Designing a minibinder against a universal stress protein

The target, a universal stress protein from Pseudomonadota: MIKNILCALDGSSNADKALDLAVEMAQKFDAGLVLFHVLMRNLDPDEIRRFSEVEGLTKESVAEVTRLQMVDSRIEVGHPYAAKSIPSSVLVELGQRILKSARANAEGKGVSDTRTLMGDGDPAARILACAKQENIDCIIMGSRGLSNIQALLEGSVSRKVSNRAGCTTIAVR

The starting binder, 63 residues long: EKYERKILTNEEAVFMLQVIIEEFEKNPDLAIKVIFYDRGYFDFKSKEDIRKYVREEFLKEKQ

In silico complex, binder last:
């Protein structure tokens, strides 16, 4: 019995397609929908800046990303702290916007039992843990994330989730 | 902790695939991979792929 569906989201076009299917599935099965996002700690600051201009991040978060780009160009002079990561506050804000948009989509299509959750760490491990904790019967996700480096290959997160999940998984591209 | 496995019934699997057919009707350019826990892996590129699979594996329709 499909009673609880998880949709993993990262703001990619494949994740958007996965969301459309997840909403339809939740409607047709009369199932609860969990919208899940793992903080994207590996994004290039340029990717976040482009994304923020479309998604409407705060001016403070955009300014922080711009500062990181300036620090990165100085890093080539051998400073030991050269590999600074994107601040967690920026990643949290980005994830909140992704989840807010996804919840509005689901609710606008009549899926009232919709919840949003956010995790931090290895994306496949967090998705699997969330699925276990929330008693998920079906996991739906994009076949690939924001990176298009290998268009012919399934993304590593999607592959790891499908190999280790205890329920049906659906990958959309 | 104990990892509980969730297996779809034939009726649930067919109904899920019918929902996916409707999604292909909205966006024909999709490709959708379904990994059934107990039935293997299937990468559908059209609604006809799904209909053929459903007929052959679940419904056994009379000719």
């Amino acid at each position: 019995m499909i009673k609880n569906i998880l949709c993993a989201l990262d703001g990619s076009s494949n994740a958007d397609k996965a969301l459309d299917l997840a909403v339809e599935m939740a409607q047709k099965f009369d199932a609860g929908l969990v919208l899940f996002h793992v903080l994207m700690r590996n994004l290039d600051p340029d990717e976040i800046r482009r994304f923020s201009e479309v998604e409407g991040l705060t001016k403070e978060s955009v300014a922080e990303v711009t500062r990181l780009q300036m620090v990165d160009s100085r890093i080539e002079v051998g400073h030991p702290y050269a590999a600074k990561s994107i601040p967690s506050s920026v990643l949290v804000e980005l994830g909140q916007r992704i989840l807010k948009s996804a919840r509005a989509n689901a609710e606008g299509k009549g899926v009232s039992d919709t919840r949003t959750l956010m995790g931090d760490g290895d994306p496949a491990a967090r998705i699997l843990a969330c699925a276990k904790q929330e008693n998920i019967d079906c996991i739906i996700m994009g076949s690939r994330g924001l990176s298009n480096i290998q268009a012919l290959l399934e993304g590593s997160v999607s592959r790891k989730v499908s190999n280790r999940a205890g329920c049906t998984t659906i990958a959309v591209r | 902790e104990k990892y509980e496995r969730k297996i779809l019934t034939n009726e649930e699997a067919v109904f899920m695939l019918q929902v996916i057919i409707e999604e292909f009707e909205k966006n024909p350019d999709l490709a959708i991979k379904v990994i059934f826990y107990d039935r293997g892996y299937f990468d559908f590129k059209s609604k006809e792929d799904i209909r053929k699979y459903v007929r052959e594996e679940f419904l056994k329709e009379k000719q």

The site has two main parts. The binder's first helix lies against a target helix bearing Leu21, Met25 and Phe29, while its first strand pairs with the target's last strand through backbone hydrogen bonds to Thr169, Ala171 and Arg173. All structures and binding effects described here are computed, not measured.

Each trial makes one or two substitutions in the working design, meaning the best binder so far.

1. What does R51E do? Binder Arg51, in the second helix, has no lasting contact with the target. Result: Predicted binding is about the same, and the working design stands. Glu51 makes no steady contact either, which probably explains why reversing the charge matters so little.

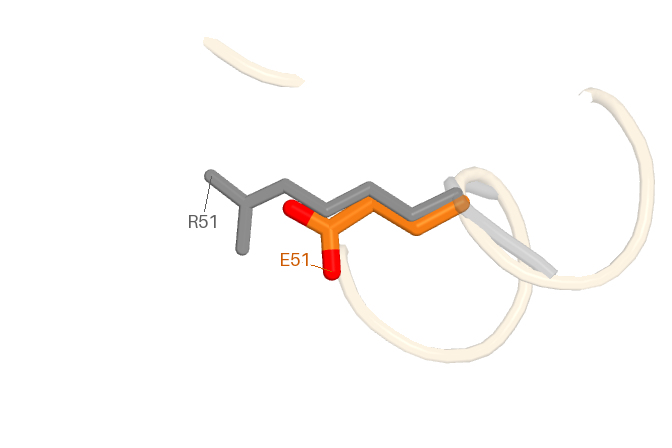
R51E, with the old side chain gray and the new one orange; target residues, blue in these close-ups, are too distant to appear here. Dashes in these pictures mark polar contacts in a single prediction; the text goes by what most predictions agree on, which may be fewer bonds.

2. How does I20F fare in the first helix, where binder Ile20 rests against target Leu21? Result: The variant is an equally good predicted binder and is not kept. Phe20 reaches target Leu21 and Ile170, and binder Ile32 also meets Leu21, but binder Met16 loses Ile170. The larger ring seems to redistribute hydrophobic packing without improving it.

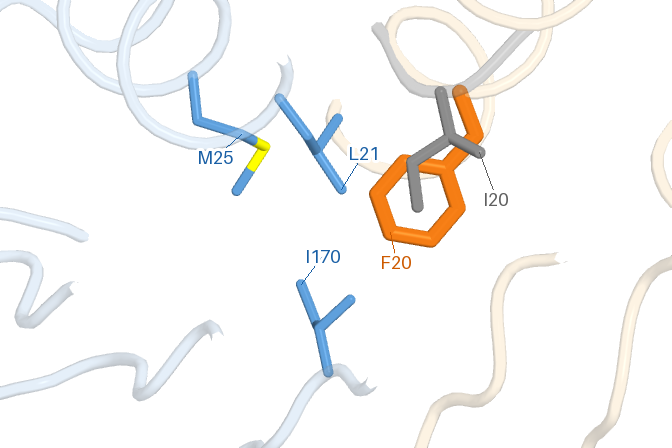
I20F beside target Leu21, Met25 and Ile170.

3. What follows from F15M? Binder Phe15, also in the first helix, lies against target Lys28 and Phe29. Result: Predicted binding hardly moves, so Phe15 stays. Methionine covers the same two residues, suggesting that a flexible hydrophobic chain can stand in for the ring. The salt bridge from binder Glu22 to target Lys28 disappears.

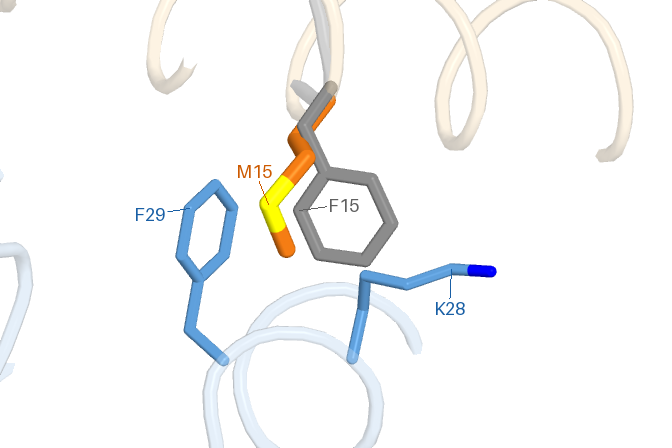
F15M beside target Lys28 and Phe29.

4. What happens with L8N and V19M together? The binder's loop residue Leu8 contacts target Ile2 and Thr168, and its helix residue Val19 sits among target Glu24, Met25 and Lys28. Result: The variant is predicted to bind far more weakly and is dropped. It cannot be placed reliably on the target, so its contacts are unknown. Asparagine may spoil a hydrophobic contact, methionine may crowd the helices, or both.

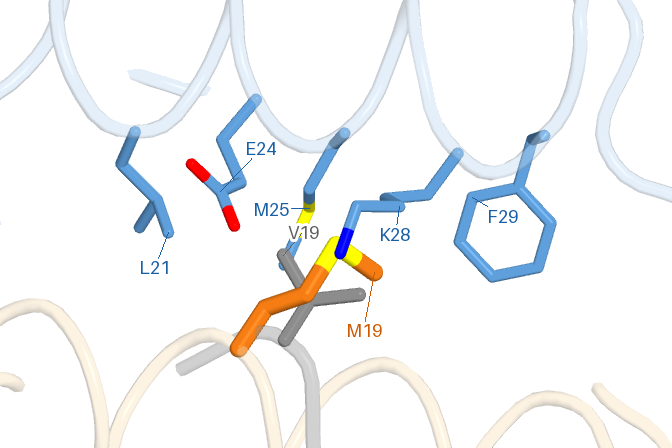
V19M among target Leu21, Glu24, Met25, Lys28 and Phe29.

5. What do L30F and A31Y do? Binder Leu30, in a loop, touches target Lys17. Binder Ala31 begins the first strand, lying against target Arg173 and sharing a backbone hydrogen bond with it. Result: This is a poorer predicted binder, and neither substitution is kept. Phe30 adds target Val172 and Tyr31 keeps alanine's contacts, but binder Asp43 loses its salt bridge to Arg173, while binder Lys45 ceases to be near that like charge. The two rings may disturb this end of the interface.

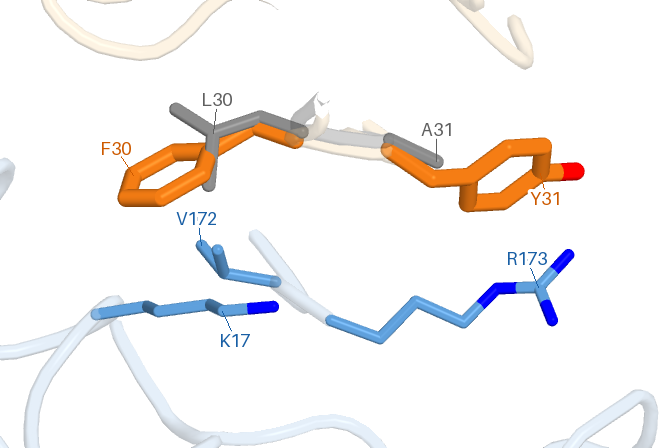
A31Y and L30F near target Lys17, Val172 and Arg173.

6. How does E1D fare? Glu1, at the binder's N-terminus, touches target Lys132 and forms a salt bridge with it. Result: The two designs are predicted to bind about equally, and Glu1 stays. The shorter aspartate holds no steady contact, so this terminal salt bridge probably contributes little.

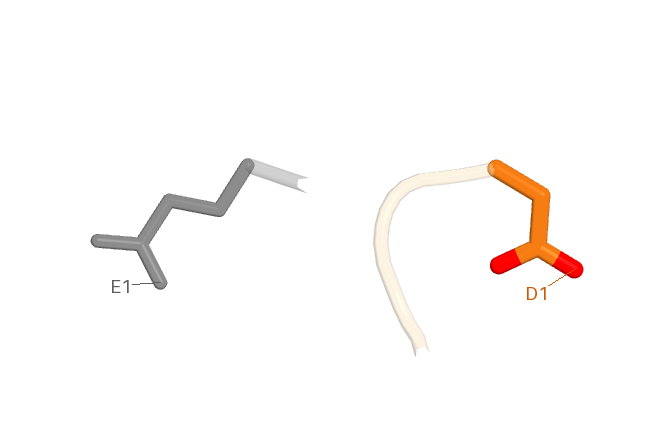
E1D, with the old binder overlaid on the new pose and no target residue near enough to draw.

7. What comes of E4Q with V19W? Binder Glu4, in the opening loop, grazes target Gly166, while binder Val19 nestles against target Glu24, Met25 and Lys28. Result: The pair makes a far poorer predicted binder and is discarded. No trustworthy bound arrangement emerges. As in trial 4, Val19 has been enlarged, which suggests limited room between the helices, although neither trial changes it alone.

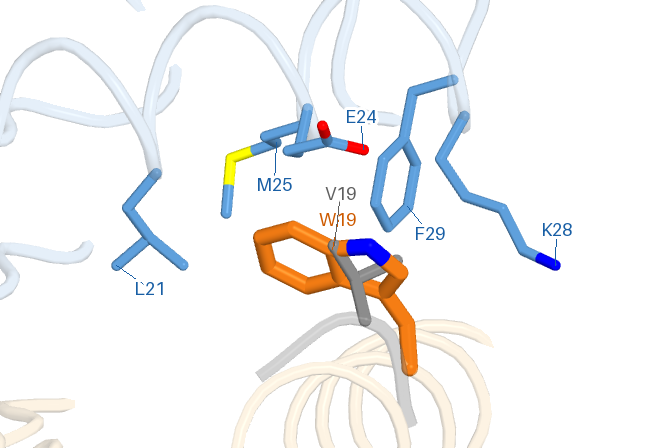
V19W among target Leu21, Glu24, Met25, Lys28 and Phe29.

8. What does I35K do? Binder Ile35, in the first strand, leans on target Ser162 and pairs its backbone with target Thr169. Result: The variant is predicted to bind more tightly and becomes the working design. Lys35 keeps both interactions and adds a hydrogen bond to the backbone of Ser162. Lysine likely suits this spot because its long carbon chain preserves packing while its amino group reaches a carbonyl oxygen.

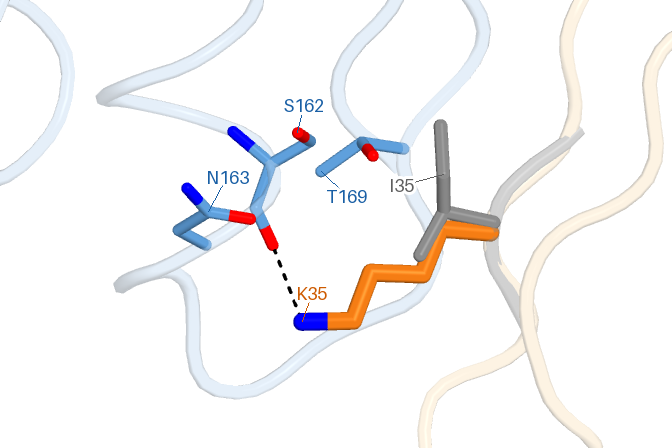
I35K beside target Ser162, Asn163 and Thr169.

9. How do the loop substitutions R5H and Y37D fare? Binder Arg5 brushes target Gly166, and binder Tyr37 covers target Gly166 and Cys167. Result: Predicted binding is essentially unchanged, and the pair is left behind. His5 settles against Gly166, while Asp37 only skims target Ala165 through Thr168. A gain at one position may offset a loss at the other.

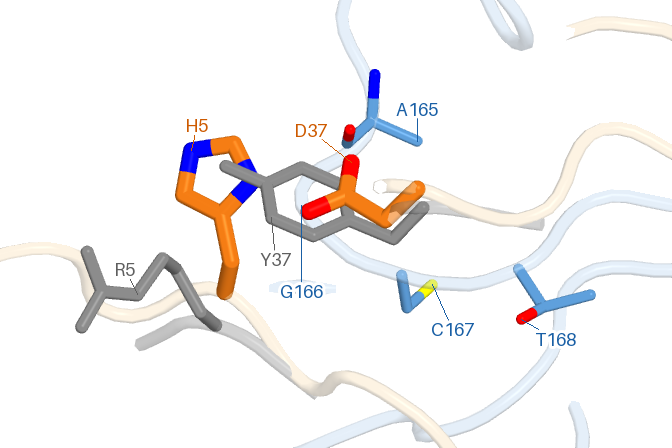
Y37D and R5H near target Ala165, Gly166, Cys167 and Thr168.

10. What happens with R5Y and L30F? In the binder's loops, Arg5 lightly touches target Gly166 and Leu30 rests on target Lys17. Result: The variant is predicted to bind more weakly and is set aside. Tyr5 lies against Gly166, and Phe30 adds target Leu21 and Val172. Binder Ile32 replaces Met16 against target Ile170, binder Lys33 gains a salt bridge to target Glu154, and binder Glu23 nears the like charge of target Glu24. These mixed shifts give no clear explanation, though L30F, shared with trial 5, is a suspect.

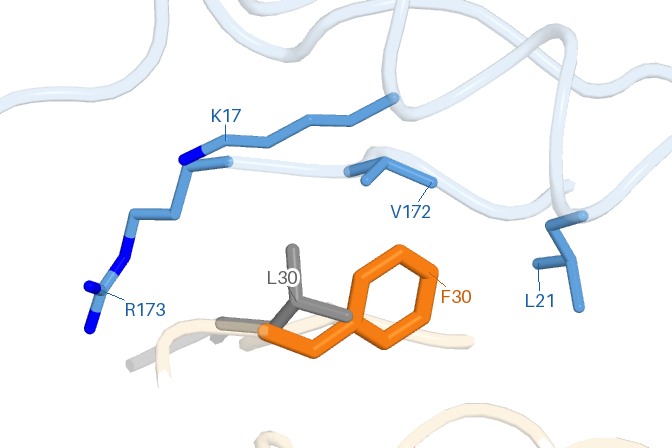
L30F near target Lys17, Leu21, Val172 and Arg173.

11. What follows from E23F and F36M? Binder Glu23, in the first helix, contacts target Leu21 and the similarly charged Asp20. Binder Phe36, in the first strand, just reaches target Thr168. Result: This is a comparable predicted binder, and the working design stands. Phe23 keeps both neighbours without the charge, and Met36 remains marginal. Binder Lys6 gains a hydrogen bond to target Asn135, but binder Met16 and Ile20 lose target Ile170 and Leu21, respectively. Lost packing may cancel the relief from repulsion.

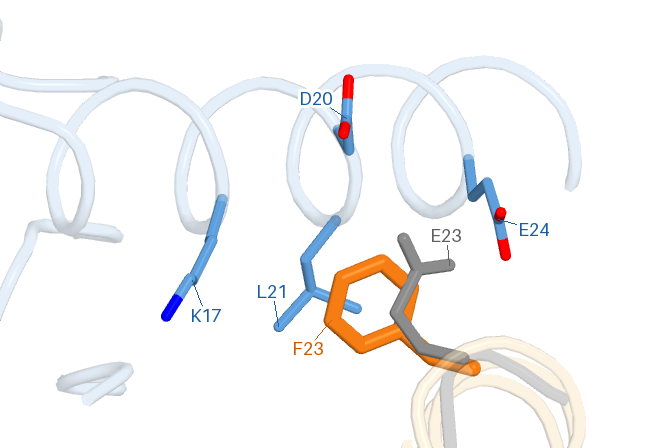
E23F beside target Lys17, Asp20, Leu21 and Glu24.

12. What do E4D and D43S do? Binder Glu4 grazes target Gly166, and binder Asp43, in the second strand, forms a salt bridge with target Arg173. Result: Predicted binding stays level, so neither is adopted. Asp4 still grazes Gly166, and Ser43 has no stable contact. A salt bridge appears between binder Lys33 and target Glu154, perhaps making up for the one removed.

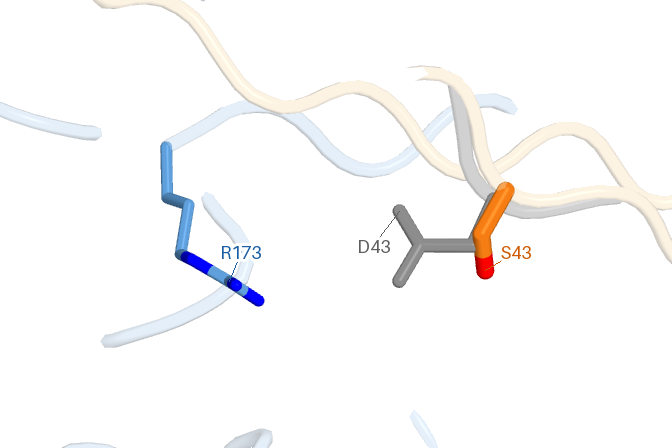
D43S near target Arg173.

13. How do V34T and Y37W fare? Binder Val34, in the first strand, sits against target Ile170, and binder Tyr37 lies over target Gly166 and Cys167. Result: A poorer predicted binder emerges and is not kept. Thr34 only brushes target Thr168 through Ile170, Trp37 shifts to target Ala165 and Gly166, and binder Phe36 gains Thr168. Replacing a methyl group with a hydroxyl may weaken packing against Ile170, but the bulky tryptophan could also be responsible.

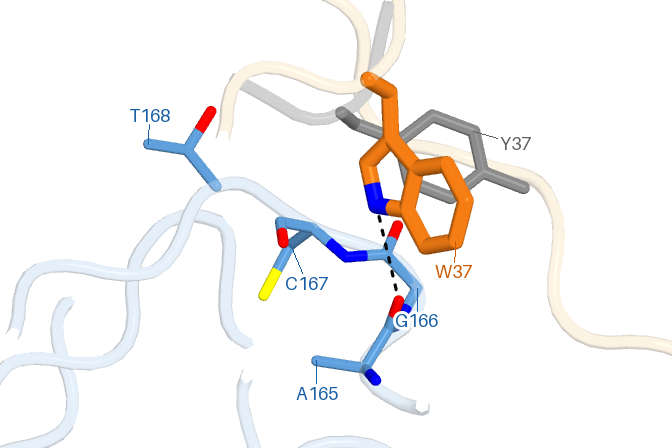
Y37W beside target Ala165, Gly166, Cys167 and Thr168.

14. What comes of L30I with A31E? Binder Leu30 contacts target Lys17, and binder Ala31 touches target Arg173 and pairs with its backbone. Result: The variant is predicted to bind about as tightly as the working design, which stays. Glu31 adds a salt bridge to Arg173, and binder Lys45 is no longer near that arginine. Ile30, however, scarcely reaches Lys17 or Arg173, so poorer packing may offset better charge matching.

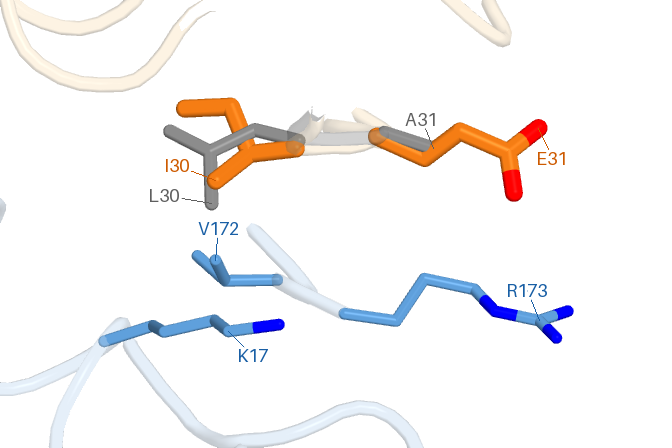
A31E and L30I near target Lys17, Val172 and Arg173.

15. What happens with E1D and A31E? In the current working design, Glu1 has no steady target contact, and Ala31 retains its packing and backbone bond with target Arg173. Result: This is a better predicted binder, and both substitutions enter the working design. Asp1 remains unengaged. Glu31 keeps alanine's contacts and adds the salt bridge to Arg173, which again loses its like-charged neighbour, binder Lys45. Since E1D alone changes little in trial 6, Glu31 is the likelier contributor, though it is never tested alone.

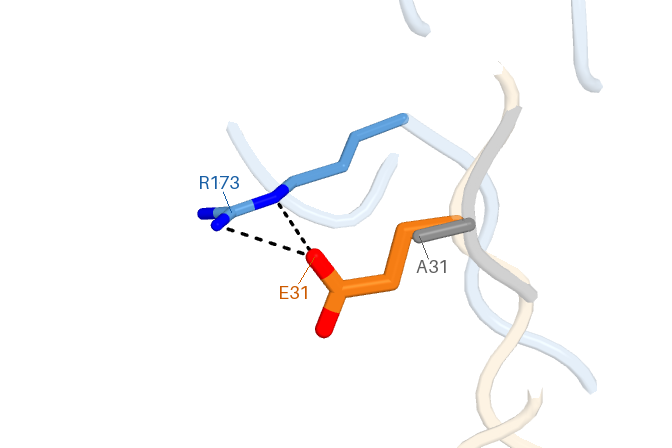
A31E beside target Arg173.

16. What do E23Q and N27R do? Binder Glu23 lies against target Asp20 and Leu21, and the binder's loop residue Asn27 brushes target Lys17. Result: There is no real change in predicted binding, and the pair is not kept. Gln23 contacts only Leu21, while Arg27 rests on Lys17 and forms a salt bridge with Asp20. Binder Leu8 and Met16 lose target Thr168 and Cys138, respectively, possibly cancelling the electrostatic gain.

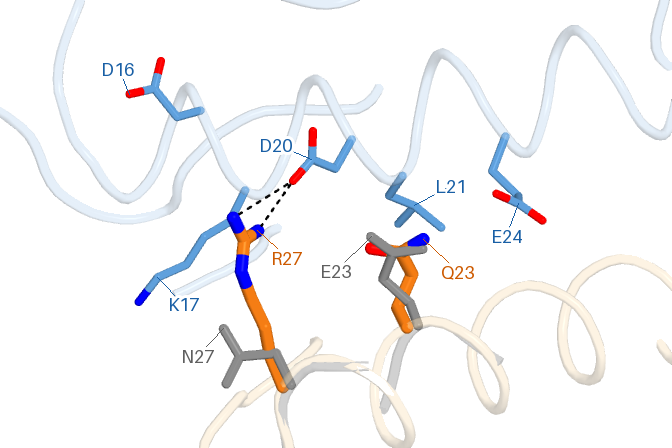
E23Q and N27R near target Asp16, Lys17, Asp20, Leu21 and Glu24.

17. How do the loop substitutions Y3M and Y37P fare? Binder Tyr3 rests on target Lys132, and binder Tyr37 now spans target Ala165, Gly166 and Cys167. Result: The variant is predicted to bind more tightly, and both are carried forward. Met3 hardly reaches Lys132, while Pro37 fits against target Gly166, Cys167 and Thr168. Binder Phe36 gains Thr168 as binder Leu8 loses it. Proline may stiffen the backbone just beyond the strand in a useful shape, but its effect cannot be separated from that of Met3.

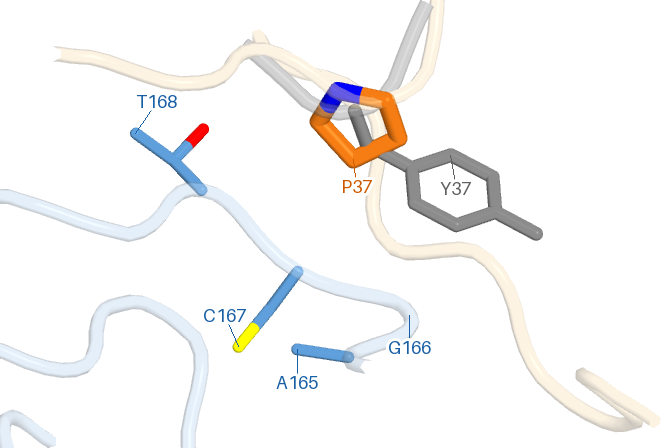
Y37P beside target Ala165, Gly166, Cys167 and Thr168.

18. What follows from E4I and R5E? Binder Glu4 and Arg5 each make glancing contact with target Gly166. Result: Predicted binding is much the same, and the working design stands. Ile4 has no lasting contact, and Glu5 lies against Gly166. These peripheral loop positions seem tolerant of changes in charge.

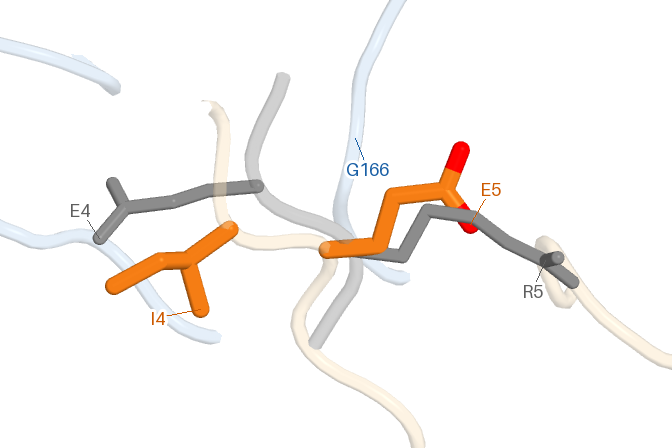
R5E and E4I near target Gly166.

19. What do E12I and E22Y do in the first helix? Binder Glu12 touches target Met1 and hydrogen-bonds to its backbone. Binder Glu22 forms a salt bridge with target Lys28 but sits near the like charge of target Glu24. Result: The variant is a similar predicted binder and is not adopted. Ile12 contacts target Met1, Ile2 and Phe29, and Tyr22 lies on Glu24, with further shifts around binder Lys6, Met16 and Glu23. New packing appears to roughly balance the lost polar bonds.

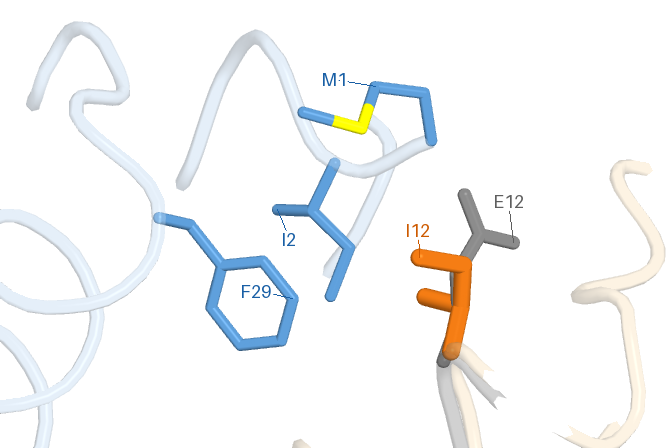
E12I beside target Met1, Ile2 and Phe29.

The best design overall carries E1D, Y3M, A31E, I35K and Y37P. It is predicted to bind far more tightly than the starting binder, and its interface is modelled with confidence.

Its sequence: DKMERKILTNEEAVFMLQVIIEEFEKNPDLEIKVKFPDRGYFDFKSKEDIRKYVREEFLKEKQ

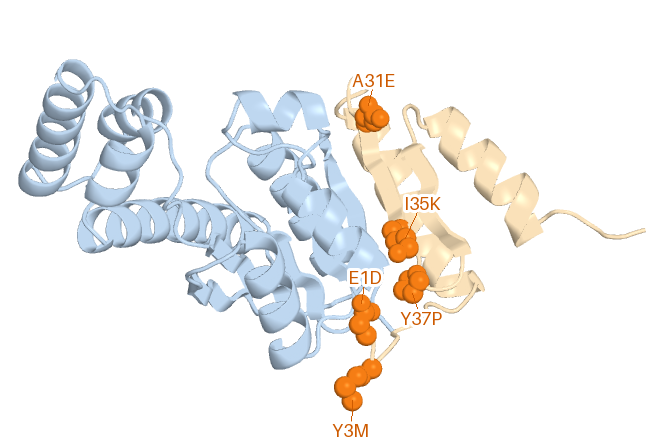
The whole final complex, with the target pale blue, the binder pale orange and side chains that differ from the start as orange spheres.

Against this target, the predictions favor a hydrophobic helix face beside a paired strand. Binder Phe15, Met16, Val19 and Ile20 cover the target helix from Leu21 to Phe29, and methionine at 15 or phenylalanine at 20 is tolerated. Binder positions 31, 33 and 35 pair with the backbone of target Arg173, Ala171 and Thr169. Along that strand, the clearest preference is for lysine at 35, hydrogen-bonding to target Ser162. Paired substitutions also point to glutamate at 31 facing Arg173, a nonpolar valine at 34 against target Ile170, and proline at 37 against target Gly166 through Thr168.

The predictions argue against enlarging binder Val19 or placing phenylalanine at 30, and more tentatively against polar residues at 8 and 34 or tryptophan at 37. Each of these warnings rests on paired substitutions. Changing charges at binder positions 4, 5, 22, 23, 43 and 51 brings no predicted gain in the combinations tried, and new contacts appear most useful when the surrounding packing survives.